Client: The target is a DNA repair protein from Pseudomonadota.

Its sequence is: MSNVLEFPSREKQAYQFLTEQLSALLTEKGADQELINHATQLLSKVYGELEDADFSFSVDLPNGIELEDAERLQQQIGEGVEALRKHHHSLTLKLAAKLLLTELQLYQQGRD

The starting minibinder is: MSKKAWNDVSSAFLQFVLVLMDVLWESITVNVKLIEEEVEEEDEKTGEMKLVKKYRLDISPTSESREKIGEKMAKKLKKFLKMVSN

This is the structural model for those sequences.
């Protein structure tokens, strides 16, 4: 209860907008309020977990490396990281979507 | 819930989540920064101290604010809702 009163941010407003749109959409498609509530809880999990995916690290380059070579390595690593992100995007999206649909289906089946 | 109603609800939920995740993925990037540092090192031949440049790469994620994410989401949702609306 007190935690809800401590979220007066624009982040909270953006999340509320997303849940309102999802609720309206699912209502239009015929979902009842219990199913909608569960779906919005699943959305909250995804939204929160993606925000927490944070990491950092450093790599020392060899002594004596010329600036031009260091800049080339920076560019190559940057391109590789971006290519890896793009390559894994669809897999992550497919897995998350399948997991969320399975969780929603389990909820629907369990309450029948 | 009928099979048709469930298909409509689950498809709408999936498409909404896919739009959200696409926006969130675009909002998170990885920066690779080249950092230059000057370090004093002793010259092996003369014993004199000299400045030597060393380099490292700092790799870190960045993300857009939740306000910008909300704006992108609203734009994509408006387009999506127009397409699925009767």
């Amino acid at each position: 209860m007190s935690n809800v009163l401590e979220f007066p941010s624009r982040e909270k407003q953006a999340y509320q907008f997303l849940t309102e749109q999802l609720s309206a959409l699912l209502t239009e498609k015929g979902a009842d309020q219990e199913l909608i509530n569960h779906a919005t809880q699943l959305l909250s999990k995804v939204y929160g977990e993606l925000e927490d995916a944070d990491f950092s690290f450093s790599v020392d380059l060899p002594n004596g490396i010329e600036l031009e070579d260091a800049e080339r390595l920076q560019q190559q690593i940057g391109e590789g990281v971006e290519a890896l992100r793009k390559h894994h995007h669809s897999l992550t999206l497919k897995l998350a979507a399948k997991l969320l649909l399975t969780e929603l289906q389990l909820y629907q089946q369990g309450r029948d | 819930m009928s099979k048709k109603a469930w298909n409509d609800v689950s498809s709408a939920f999936l498409q909404f989540v896919l739009v959200l995740m696409d926006v969130l993925w675009e909002s998170i990037t990885v920066n690779v920064k080249l950092i230059e540092e000057e370090v004093e090192e002793e010259d092996e031949k003369t014993g004199e101290m000299k400045l030597v440049k060393k380099y490292r790469l700092d790799i870190s994620p960045t993300s857009e604010s939740r306000e910008k994410i909300g704006e992108k989401m609203a734009k994509k949702l408006k387009k999506f809702l127009k397409m699925v609306s009767n």

What does the site look like?

Consultant: It combines a largely hydrophobic helical surface with an exposed strand. The binder's first helix lies along the target's helices, its second strand pairs with the target's strand, and its first strand and second helix cover neighboring surfaces. All structures and effects on binding here are computed, not measured. Each variant is compared with the parent sequence, the best design up to that point.

Client: What does I59L/F80N do?

Consultant: It is predicted to leave binding about the same. In the second strand, leucine keeps isoleucine's packing and backbone hydrogen bond with target Phe57, as might be expected of a similar side chain. In the second helix, Phe80 only grazes target Leu25, so asparagine has little contact to lose.

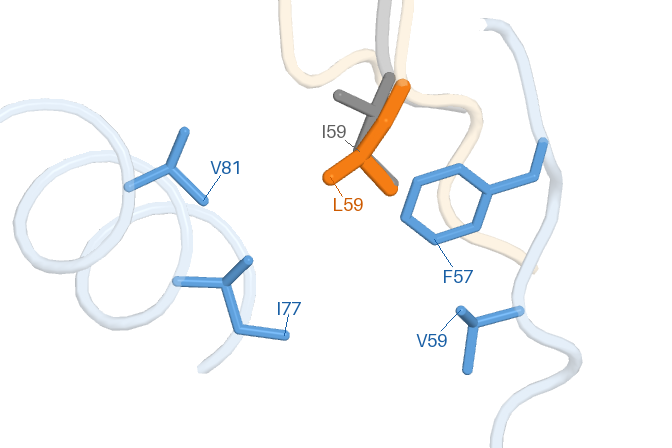
I59L beside target Phe57 and Val59, with the old side chain gray, the new one orange and target residues blue. The close-ups each come from a single predicted structure, whose polar contacts are dashed; the text goes by what most predictions agree on, which may be fewer bonds.

Client: And F13L/A74R?

Consultant: The score rates it level with the parent sequence. In the first helix, Leu13 still meets target Leu22, Ala39 and Leu104, but lacks the ring's reach to Leu42 and Leu100. In the second helix, Arg74 rests on target Phe17 as alanine does, with no new partner for its charge.

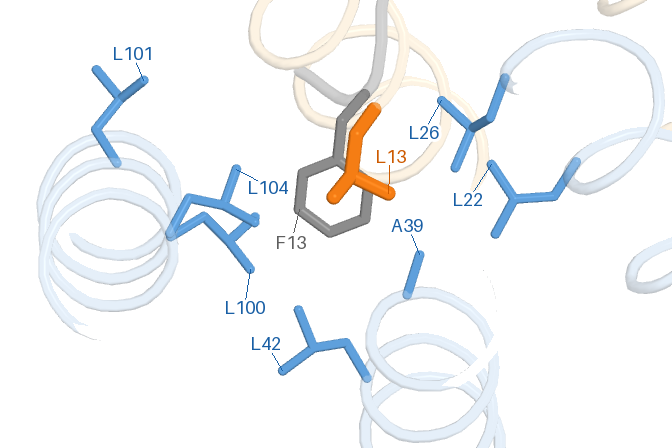
F13L among target Leu22, Ala39, Leu42, Leu100 and Leu104.

Client: How does L20Y/V32L fare?

Consultant: It is expected to bind about as well. Leu20, in the first helix, touches target Leu43; tyrosine adds target Leu18, Val46 and Tyr47, plus a hydrogen bond to the Leu43 backbone. In the first strand, Leu32 preserves valine's contacts with target Gln74, Ile77 and Gly78. The contacts don't explain why the extra packing brings no gain.

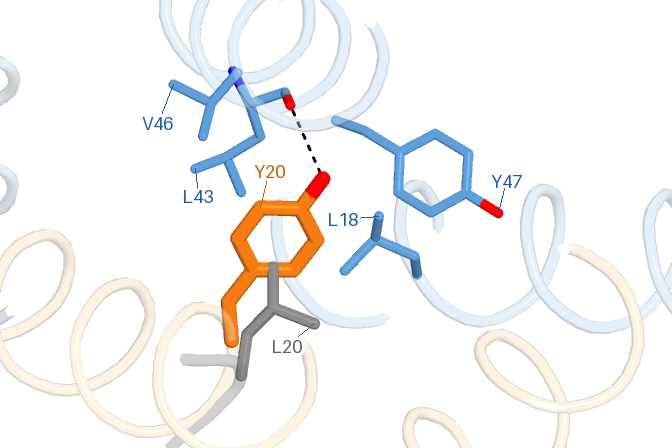
L20Y with target Leu18, Leu43, Val46 and Tyr47.

Client: What about D58W/L81Q?

Consultant: Predicted binding hardly moves. On the second strand, tryptophan trades aspartate's hydrogen bond to target Ser58 for packing along Ser56, Phe57 and Ser58. In the second helix, polar Gln81 gives up leucine's contact with target Leu25. The mutations could each be neutral, or could offset one another.

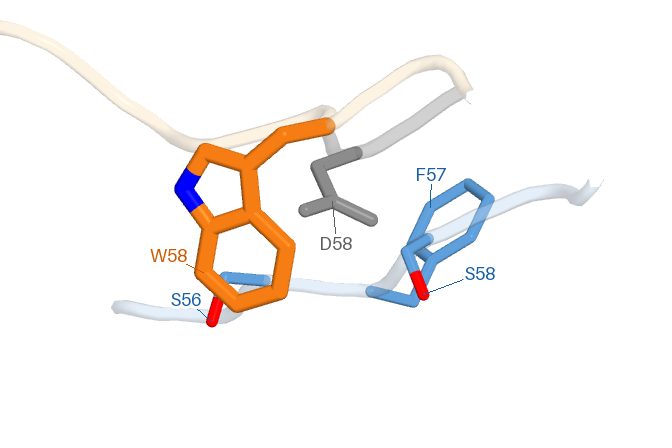
D58W alongside target Ser56, Phe57 and Ser58.

Client: What happens with F13S?

Consultant: It is predicted to impair binding, so the parent sequence stays. The binder's Phe13 sits among target Leu22, Ala39, Leu42, Leu100 and Leu104, whereas serine only brushes Leu26 and Leu104. A small polar group is probably a poor match for these greasy surroundings.

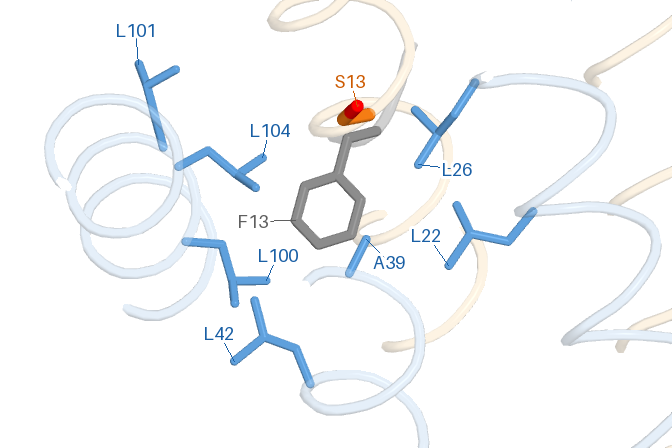
F13S among target Leu22, Leu26, Leu42, Leu100 and Leu104.

Client: And R66M, in the second helix?

Consultant: It is expected neither to help nor to hurt. Arginine forms salt bridges with target Glu11 and Glu51 and lies against Tyr47. Uncharged methionine retains only packing with Glu11, suggesting that those bridges contribute little overall.

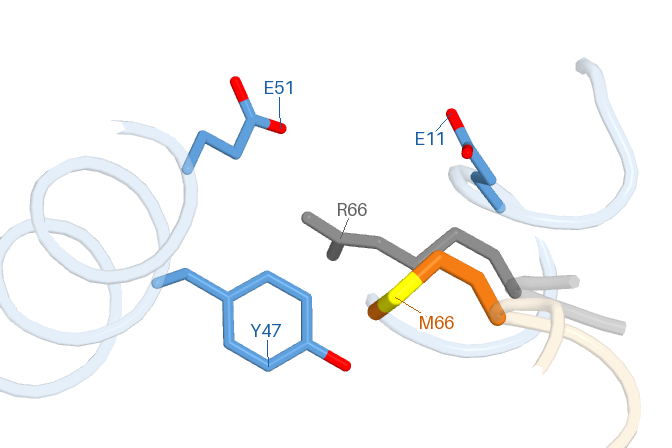
R66M near target Glu11, Tyr47 and Glu51.

Client: How does R56M/R66K compare?

Consultant: It is comparable by the score. Lys66 keeps the positive charge but loses the salt bridges, scarcely reaching target Glu11. Position 56, on the second strand, skims target Ser58 through Leu61 with either side chain. The binder's Asp58 also loses its hydrogen bond to target Ser58.

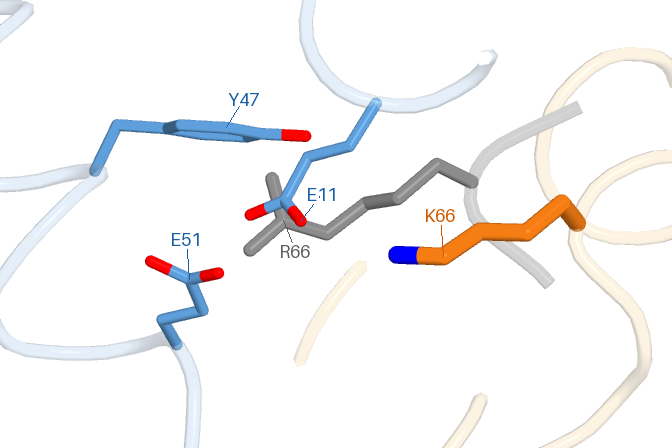
R66K with target Glu11, Tyr47 and Glu51.

Client: What about R66Y?

Consultant: The complex is predicted to be about as stable. Tyrosine makes only glancing contact with target Glu11, and binder Ala74 loses contact with target Phe17. With such different replacements tolerated, arginine appears dispensable here.

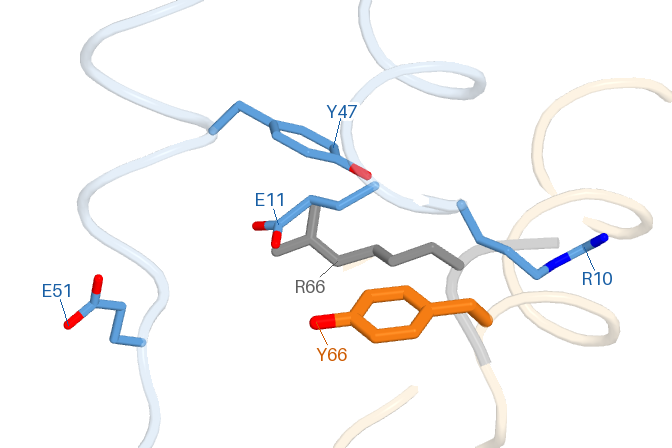
R66Y near target Arg10, Glu11, Tyr47 and Glu51.

Client: What does F13A do?

Consultant: It is predicted to make little difference to binding. Alanine gives up the ring's packing and just grazes target Leu26, while binder Leu14 picks up target Leu100 and binder Val30 picks up target Arg85. Lost bulk alone therefore can't explain the serine result. The cost of placing a hydroxyl among nonpolar groups is a likelier reason.

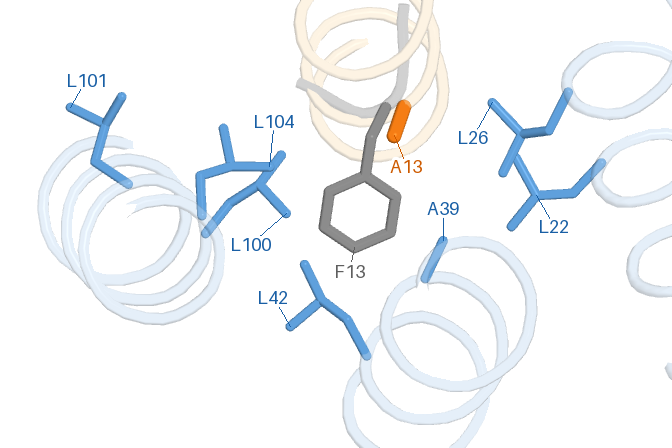
F13A among target Leu22, Leu26, Leu42, Leu100 and Leu104.

Client: And S60D, on the second strand?

Consultant: Expect a binder of similar strength. Serine lightly touches target Phe55 and Ser56. Aspartate settles against Ser56 but gains no hydrogen bond or salt bridge, which may be why it adds nothing evident.

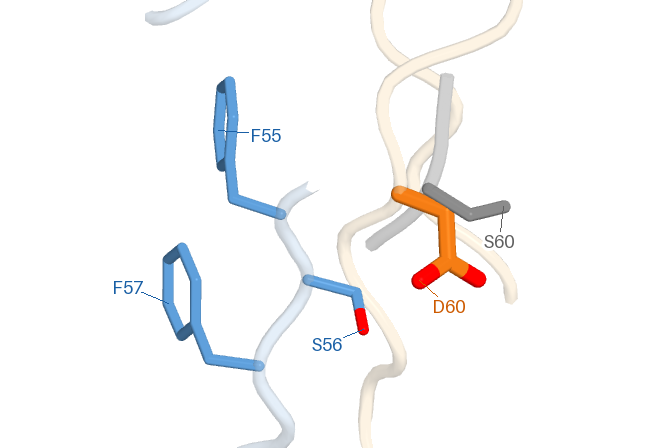
S60D beside target Phe55, Ser56 and Phe57.

Client: How does D22L fare?

Consultant: It is roughly even by the score. Asp22, in the first helix, hydrogen-bonds to target His89, while leucine finds no lasting partner. Nearby, binder Met21 gains contact with target Leu50. The hydrogen bond seems optional.

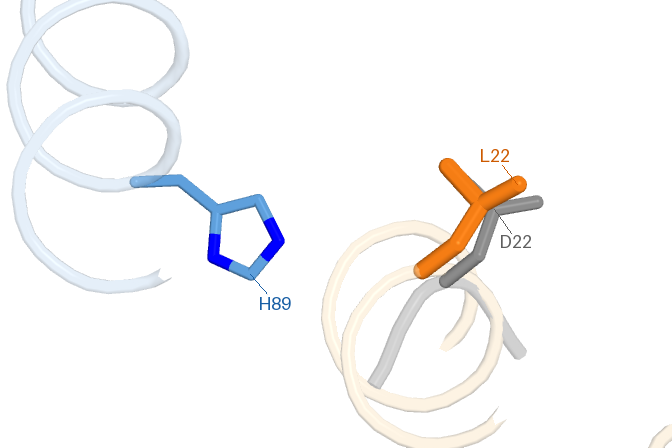
D22L next to target His89.

Client: What about Y55F/E67N?

Consultant: No real change in binding is predicted. On the second strand, Phe55 keeps the backbone hydrogen bond to target Leu61 and the packing with Leu61, Ile65, Leu67 and Ala70, so tyrosine's hydroxyl looks unnecessary. In the second helix, Asn67 exchanges a salt bridge with target Arg10 for hydrogen bonds to the backbone of Arg10 and Glu11.

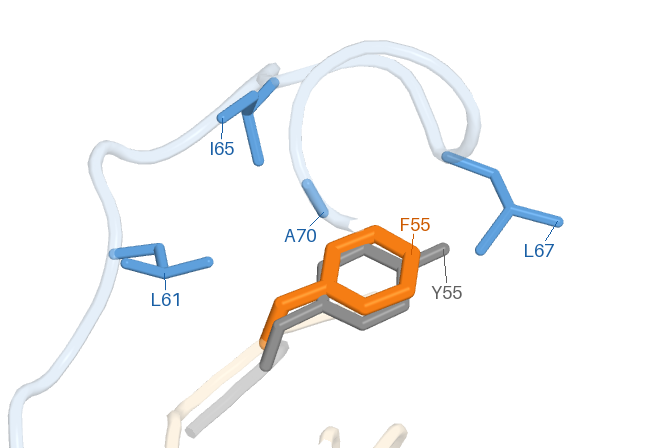
Y55F with target Leu61, Ile65, Leu67 and Ala70.

Client: And L18F/D58N?

Consultant: This variant is expected to bind much like the parent sequence. In the first helix, Phe18 meets target Leu93 and Ala97 just as leucine does, so the ring reaches nothing new. Asn58 keeps the hydrogen bond to target Ser58, which apparently needs no negative charge.

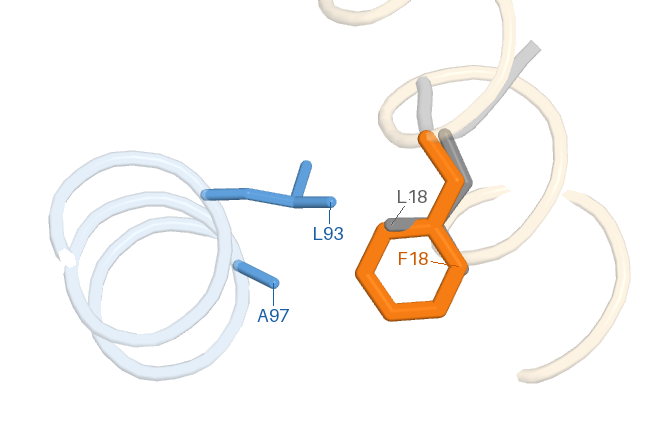
L18F beside target Leu93 and Ala97.

Client: What does V9S do, early in the first helix?

Consultant: It is predicted neither to stabilize nor to destabilize the complex. Valine's packing against target Lys29 and Ala31 gives way to a hydrogen bond with the Ala31 backbone. Contacts are also gained and lost elsewhere, and these exchanges may balance.

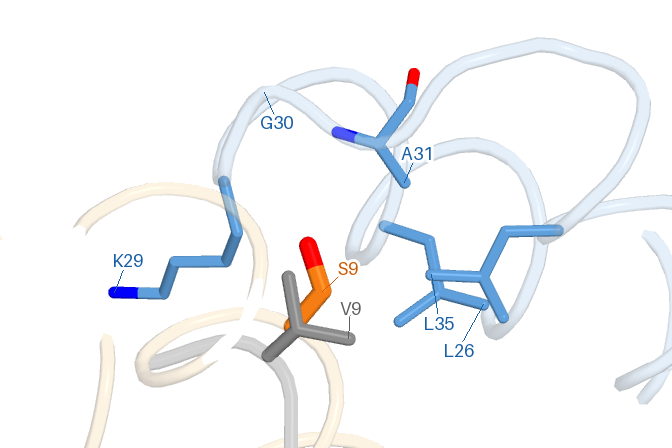
V9S near target Lys29, Gly30 and Ala31.

Client: How does L14V fare?

Consultant: It is predicted to improve binding, and this variant becomes the parent sequence. Leu14, in the first helix, contacts target Ala97; valine contacts both Ala97 and Leu101. Binder Val17, Leu20 and Val30 also gain packing with target Val46, Leu18 and Arg85, respectively. The shorter, still hydrophobic side chain may let the helix seat more snugly.

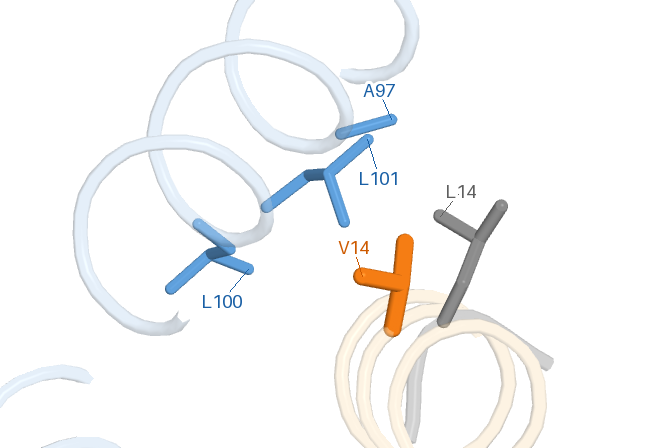
L14V with target Ala97, Leu100 and Leu101.

Client: What about F13S with Val14 in place?

Consultant: It is expected to be a much weaker binder and is not kept. The ring's hydrophobic packing dwindles to faint contact with target Leu26, Ala39 and Leu104. Farther away, binder Trp25 loses packing with target Arg85 and Lys86, and binder Val30 with Arg85. Serine is unfavorable in both backgrounds, and here the disturbance seems to spread along the interface.

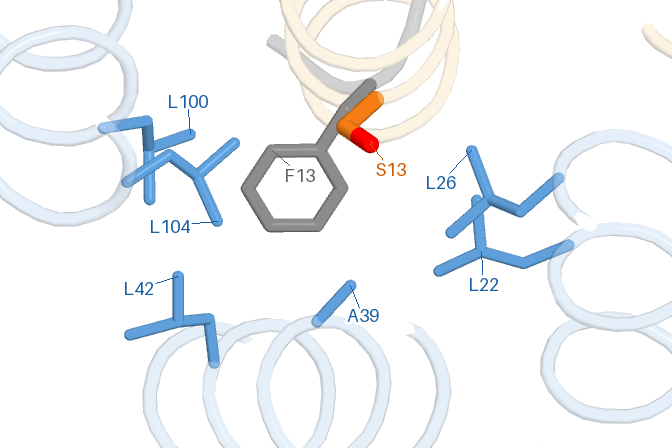
F13S among target Leu22, Leu26, Ala39, Leu100 and Leu104.

Client: And L81V?

Consultant: It is on a par with the parent sequence by the score. Leucine lies against target Gln21 and Leu25, while the shorter valine hardly reaches Gln21. Binder Val84 takes up contact with target Leu25, possibly compensating.

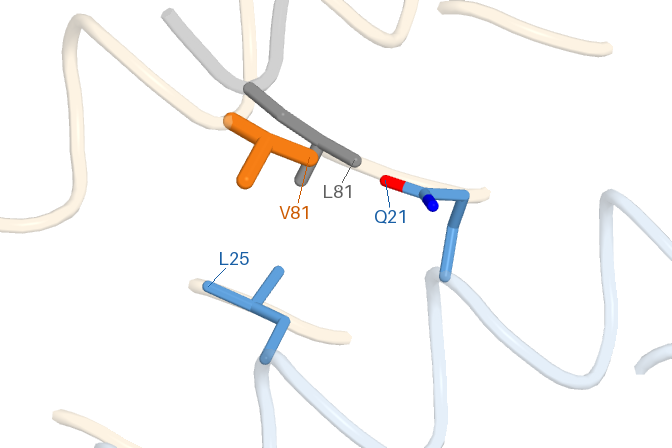
L81V beside target Gln21 and Leu25.

Client: What happens with L24W/V30L?

Consultant: Binding is predicted to stay about the same, and the variant is set aside. Late in the first helix, Trp24 keeps leucine's contact with target Leu50 and extends to Glu51. In the first strand, Leu30 retains target Val81 and Arg85 but loses target Phe55. Binder Phe16 also parts from target Leu43.

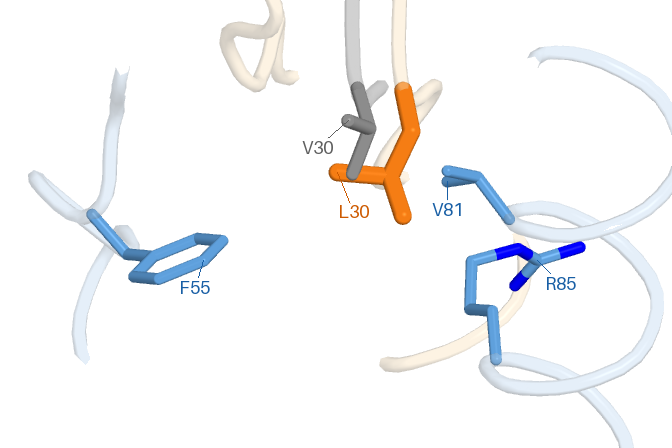
V30L with target Phe55, Val81 and Arg85.

Client: And with L24W/L77V?

Consultant: This pair is predicted to stabilize the complex, and both mutations are kept. Trp24 again covers target Leu50 and Glu51, now also hydrogen-bonding to the Glu51 backbone, something an indole can do and a leucine side chain cannot. In the second helix, Leu77 only brushes target Leu18, whereas valine nestles against Leu18 and Gln21. Binder Phe16 again loses target Leu43. Neither mutation appears alone, so the gain could come from either or from their combination.

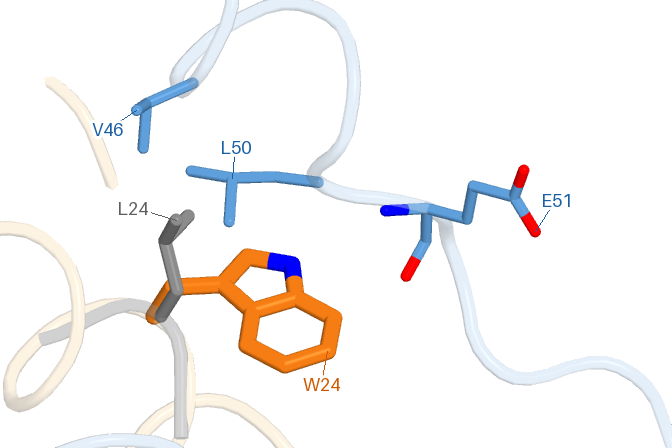
L24W near target Val46, Leu50 and Glu51.

Client: Which design is best overall?

Consultant: The one carrying L14V/L24W/L77V. It is expected to be a far stronger binder than the starting design, and its interface is modelled with confidence.

Its sequence is: MSKKAWNDVSSAFVQFVLVLMDVWWESITVNVKLIEEEVEEEDEKTGEMKLVKKYRLDISPTSESREKIGEKMAKKVKKFLKMVSN

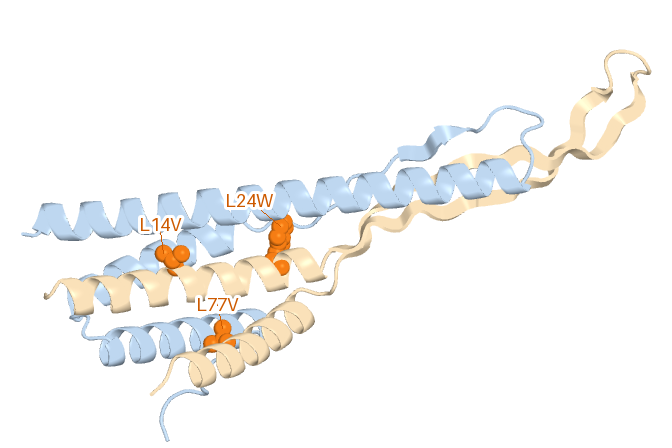
The whole final complex, with the target pale blue, the binder pale orange and the side chains of L14V/L24W/L77V as orange spheres.

Client: So what does this target want from a binder?

Consultant: The predictions favor a hydrophobic face on the first helix, where fit seems to matter more than bulk. That means valine at binder position 14, against target Ala97 and Leu101, and a nonpolar residue at 13: phenylalanine packs most fully, though alanine and leucine are tolerated in the starting background. They also favor tryptophan at 24, by target Leu50 and Glu51, together with valine at 77, by target Leu18 and Gln21. Binder Trp6, Phe16, Val17, Met21 and Trp25 extend the packed surface, although no variant tests them.

Binder positions 55, 57 and 59 pair through their backbones with target Leu61, Val59 and Phe57. They carry hydrophobic side chains, with conservative swaps tolerated at 55 and 59.

The clearest thing to avoid is serine at binder position 13, and by inference other polar groups there. The charges at binder positions 22, 58, 66 and 67 look replaceable, and variants with larger aromatic residues at 18, 20 or 58 show no predicted benefit, even where they touch more of the target.